Engineer: The target is a bacterial thioredoxin, and the binder is a nanobody of 119 residues.

Target sequence: MSTVNVTDSSLEQVIQNNKLVLLDFWAPWCGPCRIIGPILEQLADELGSEVLVAKLNVDDNQLSAAKYRIQGIPTLKLFHNGKEVETFVGVQPLQTLKSAIKQYV

Starting nanobody: EVQLVESGGGVVQPGGSLRLSCAASGSSISTYYLYWYRQAAGIERELIATINSSGKGAYVDSVKGRFTISRDNSENTMYLQMNSLRAEDTGLYYCAATDPAILGGPRYWGQGTLVTVSS

Numbering runs sequentially along each chain, with no antibody scheme. What does the site look like?

Analyst: Target loops supply W29, V58, D59, D60, R69, I70, Q71 and I73, while Q62, L63 and A66 are helical. The starting nanobody has no reliable placement on the target. All the structures and outcomes here are computed predictions, and none has been confirmed by experiment.

Engineer: Each variant is compared with the parent sequence, the best design so far. What does Y33F/L103Y do in the nanobody?

Analyst: It is predicted to destabilize the complex. Position 33 in CDR1 loses a hydroxyl, and position 103 in CDR3 trades an aliphatic side chain for a phenol. Neither design settles into a dependable pose, so contacts cannot explain the loss.

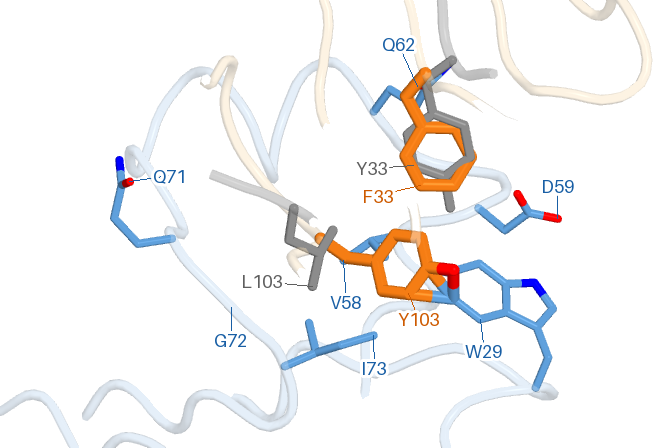
Y33F/L103Y is shown with old side chains in gray, new ones in orange, and target residues including W29, D59 and Q71 in blue. Only one of the repeated predictions is pictured each time, with dashes for its possible hydrogen bonds; the text goes by what most predictions agree on, which may be fewer bonds.

Engineer: And S53M/L103F?

Analyst: By the model, binding is about as likely as before. Methionine replaces a small polar residue in CDR2, and CDR3 gains an aromatic ring. The added hydrophobic bulk leaves the placement unresolved, and the parent sequence stays.

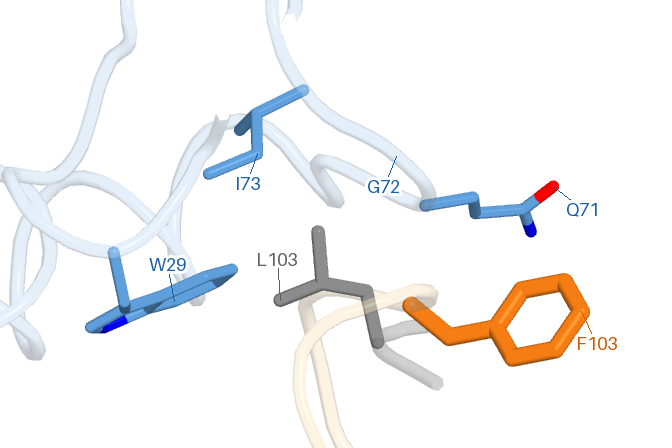
L103F is shown with target residues W29, Q71, G72 and I73.

Engineer: What about N52S/G104P?

Analyst: That variant is less likely to bind, by the model. It shortens a polar CDR2 side chain and puts rigid proline in place of a flexible CDR3 glycine. With no trustworthy pose, the cause remains open.

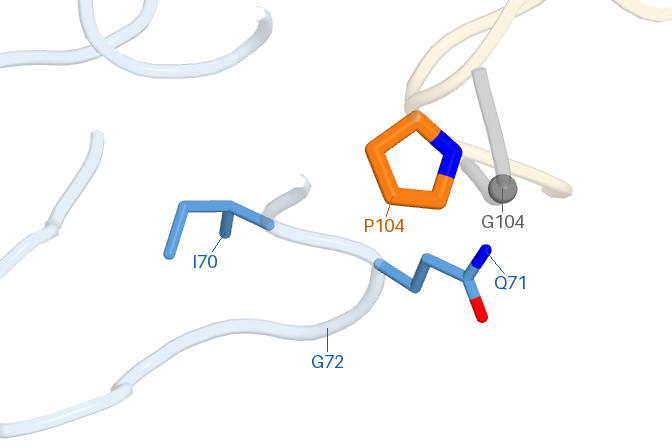
G104P appears near target I70, Q71 and G72, with the old binder laid onto the new pose.

Engineer: How does Y33S do alone?

Analyst: It is predicted to destabilize the complex. Serine keeps a hydroxyl but gives up the ring, which suggests that tyrosine's size or reach is useful, though there are no reliable contacts to check.

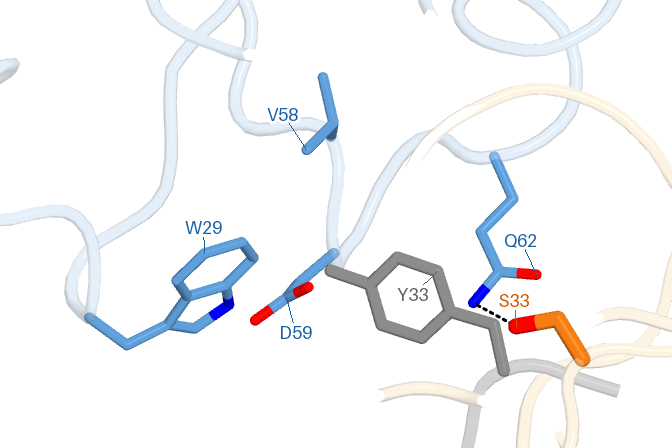
Y33S is shown with target residues W29, V58, D59 and Q62.

Engineer: And Y33A/L103I?

Analyst: The model makes this one less likely to bind. Alanine removes both ring and hydroxyl, while isoleucine moves leucine's branch closer to the backbone. The pose is still uncertain, and the two effects cannot be separated.

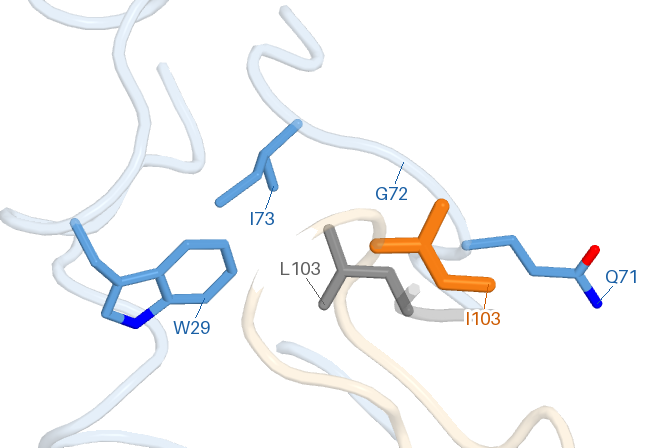
L103I appears with target residues W29, Q71, G72 and I73.

Engineer: What happens with Y33R/A58V?

Analyst: The pair is predicted to destabilize the complex. It adds a positive charge to CDR1 and a branched side chain to CDR2, again with no settled interface to interpret. The starting nanobody remains the parent sequence.

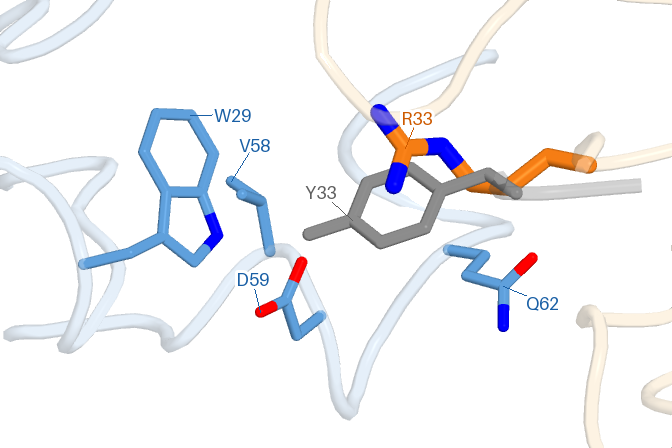
Y33R is shown with target residues W29, V58, D59 and Q62.

Engineer: What about P100R/L103I, both in CDR3?

Analyst: This is predicted to stabilize the complex, and it becomes the parent sequence. A defined pose now emerges, with R100 resting on target W29 and I103 against target W29, I70, Q71, G72 and I73. Arginine's long side chain can lie along an indole ring, and isoleucine suits this partly hydrophobic patch. Losing proline may also free the loop. L103I was already present in a losing pair, and neither mutation can take sole credit here.

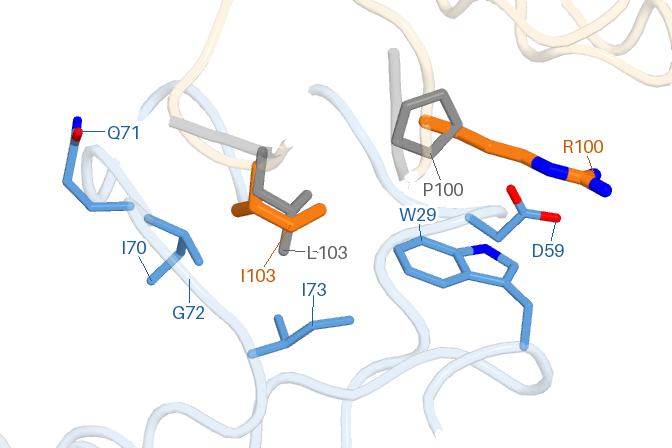
P100R/L103I is shown with target residues W29, D59, I70, Q71, G72 and I73.

Engineer: From that parent sequence, what does T50Q do?

Analyst: It is predicted to destabilize the complex severely. T50 in CDR2 sits against target Q62, and with glutamine the nanobody no longer has a reliable pose. The longer side chain probably does not fit where compact threonine does.

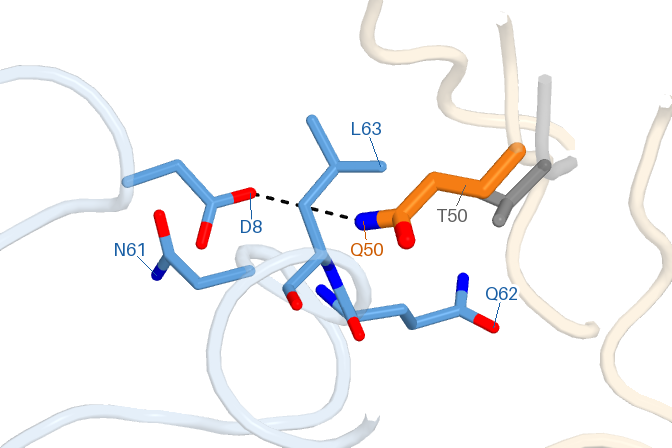
T50Q appears with target residues D8, N61, Q62 and L63.

Engineer: And R100Y?

Analyst: Binding becomes less likely, by the model. R100 leans on target W29, and although tyrosine could in principle stack there, the placement turns uncertain. Arginine's flexibility or its charge may matter, so it is kept.

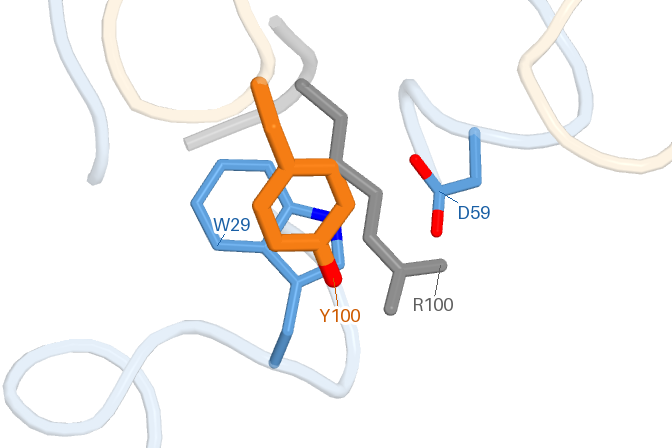
R100Y is shown with target residues W29 and D59.

Engineer: How does Y33H/I51L fare?

Analyst: Predicted stability is about unchanged, so the parent sequence stays. Y33 contacts target D59 and Q62 and hydrogen-bonds to D59, whereas histidine keeps only the D59 packing. Binder N52 also loses its hydrogen bond to the target D59 backbone, but binder Y35 now meets target Q62, which may compensate. Neither residue at position 51 in CDR2 makes a lasting target contact.

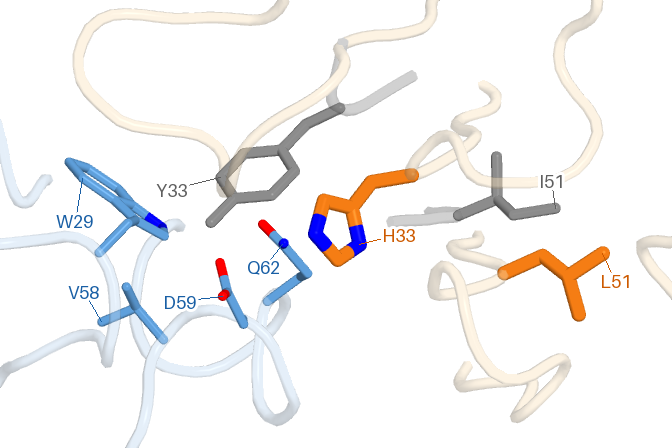
Y33H/I51L appears with target residues W29, V58, D59 and Q62.

Engineer: What does G104L/G105I do in CDR3?

Analyst: It is predicted to stabilize the complex greatly, and both mutations are carried forward. G104 only grazes target I70 and Q71, and G105 has no consistent contact. Now L104 nestles against target W29, I70, Q71 and I73 and forms a backbone-to-backbone hydrogen bond with Q71, which I105 also covers.

Elsewhere, binder R100 gains a salt bridge to target D59, and the backbone of binder N52 hydrogen-bonds to target Q62. In exchange, binder I103 leaves target W29 and I70, and framework residue L47 leaves target L63. The likely benefit is burial of nonpolar surface that glycines leave uncovered, though the gain belongs to the pair.

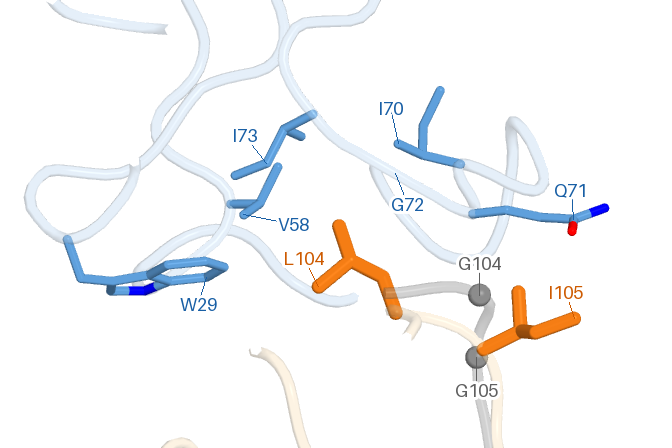
G104L/G105I is shown with target residues W29, V58, I70, Q71, G72 and I73.

Engineer: And A101S, in the same loop?

Analyst: By the model, it is far less likely to bind. Alanine just brushes target W29, and serine brushes W29 and I73, so the direct contacts explain little. Around it, binder R100 loses its salt bridge, I103 loses target Q71, and L104 loses target W29. Binder Y33 gains packing and a hydrogen bond with target W29, and N52 bonds to target D60, without making up the loss. The hydroxyl may shift how CDR3 sits.

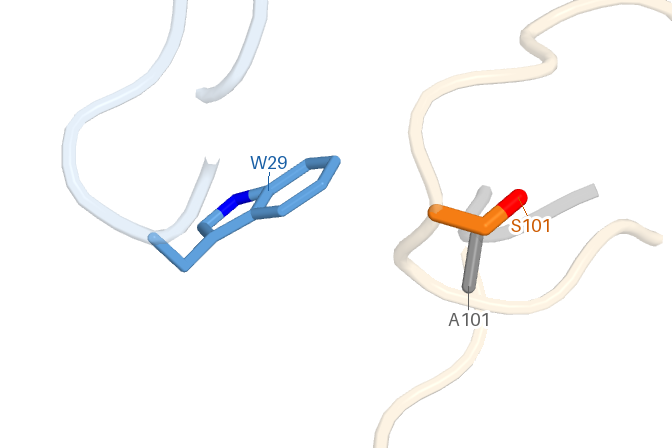
A101S appears with target residue W29.

Engineer: What about L104G/I105P?

Analyst: That pair is predicted to destabilize the complex. Glycine gives up leucine's packing and the backbone hydrogen bond, merely skimming target I70 and Q71, and proline hardly reaches Q71. The R100 salt bridge goes too. Binder I103 picks up target G72 and I73, and N52 bonds to target D60, but these apparently cannot replace what is lost.

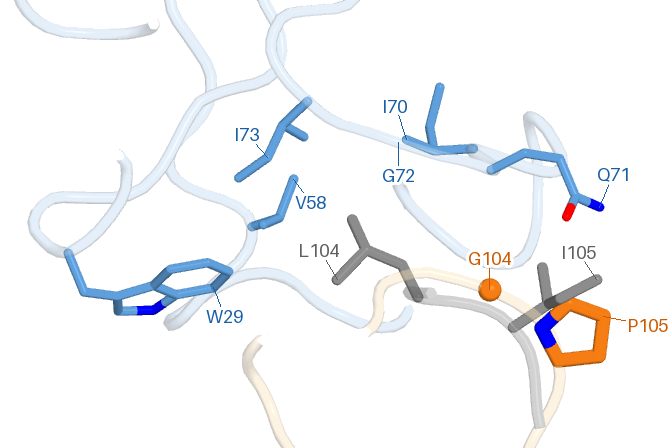
L104G/I105P is shown with target residues including W29, I70, Q71 and I73.

Engineer: How does T50I/L104D turn out?

Analyst: The model makes it much less likely to bind. In the parent sequence, T50 meets target Q62 and L104 covers the patch around target W29 and I70, while the variant has no dependable pose. Burying a carboxylate on that patch would probably be costly, and isoleucine may crowd position 50. Either could be responsible.

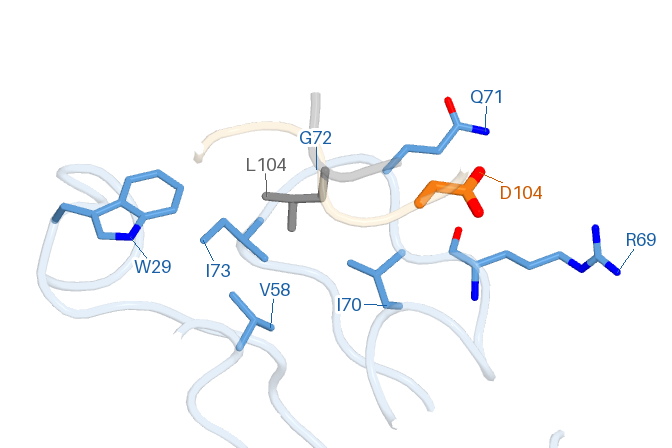
L104D appears near target W29, R69, I70, Q71 and I73, with the variant laid onto the earlier design's pose.

Engineer: And I51W/N52D, in CDR2?

Analyst: It is predicted to destabilize the complex sharply. I51 has only a glancing contact with target Q62, but N52 hydrogen-bonds to both Q62 and the target D59 backbone. After the mutations, no clear placement remains. Aspartate lacks asparagine's side-chain donor and may be repelled by target D59 and D60, although tryptophan's bulk could also contribute.

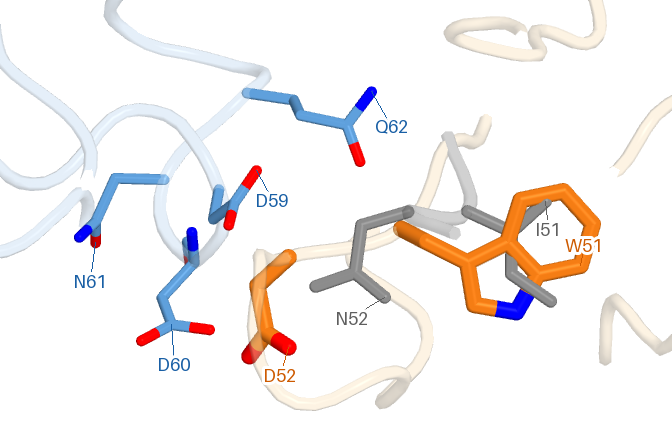
I51W/N52D appears near target D59, D60, N61 and Q62, with the variant laid onto the earlier design's pose.

Engineer: What does A58G do?

Analyst: It makes the nanobody more likely to bind, by the model, and joins the parent sequence. A58 in CDR2 presses on target L63, which glycine scarcely touches. Binder L47 and T50 now both pack against that leucine, so removing a methyl group plausibly lets the neighboring surface move closer.

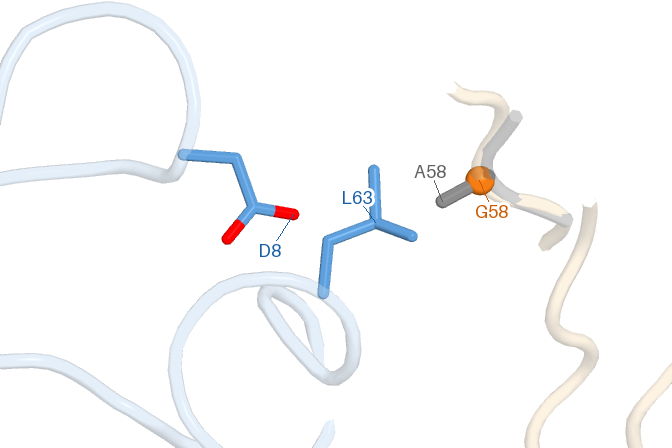
A58G is shown with target residues D8 and L63.

Engineer: And L104V?

Analyst: Valine is predicted to destabilize the complex, so leucine stays. L104 spans target W29, I70 and Q71, whereas valine keeps only I70 and loses the backbone hydrogen bond to Q71. Binder N52 gains a bond to target D60, again without rescue. Hydrophobicity alone seems insufficient here without leucine's reach and shape.

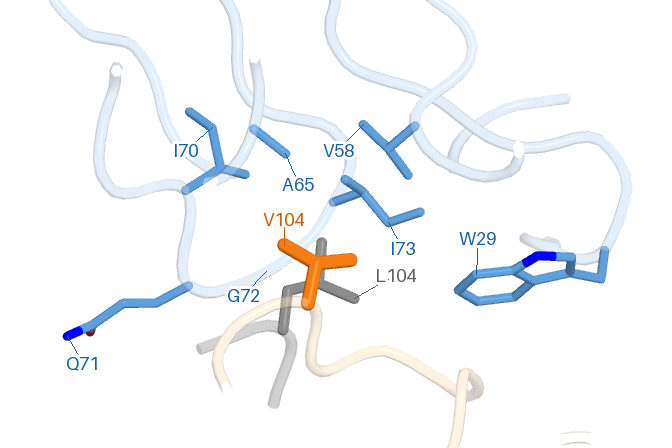
L104V appears with target residues including W29, I70, Q71 and I73.

Engineer: Which design comes out best overall?

Analyst: The one carrying A58G/P100R/L103I/G104L/G105I. By the model, it is far more likely to bind than the starting nanobody, and its interface is predicted with confidence.

Final sequence: EVQLVESGGGVVQPGGSLRLSCAASGSSISTYYLYWYRQAAGIERELIATINSSGKGGYVDSVKGRFTISRDNSENTMYLQMNSLRAEDTGLYYCAATDRAIILIPRYWGQGTLVTVSS

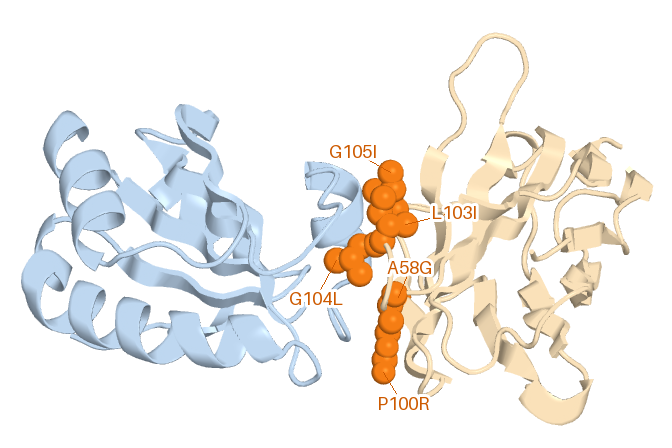
The whole final complex is shown with the target in pale blue, the binder in pale orange, and side chains that differ from the start as orange spheres.

Engineer: What does this target want from a binder?

Analyst: The predictions favor a hydrophobic CDR3 stretch, with leucine at 104 spanning target W29, I70 and Q71 and pairing with the Q71 backbone, flanked by isoleucines at 103 and 105 against that glutamine. At 100 they favor arginine, which both lies on target W29 and forms a salt bridge with target D59.

Around the acidic loop, they favor hydrogen-bond donors and positive charge. Binder Y33 and N52 engage target D59 and Q62, and binder K56, which no variant alters, forms a salt bridge with target D60. Near target L63, compact residues do best: threonine at 50 and glycine at 58, with framework L47 packing alongside.

The predictions argue against glutamine at 50, serine at 33 or 101, tyrosine at 100 and a shorter side chain at 104. Aspartate at 52 or 104 also looks unfavorable, though that evidence comes only from paired mutations.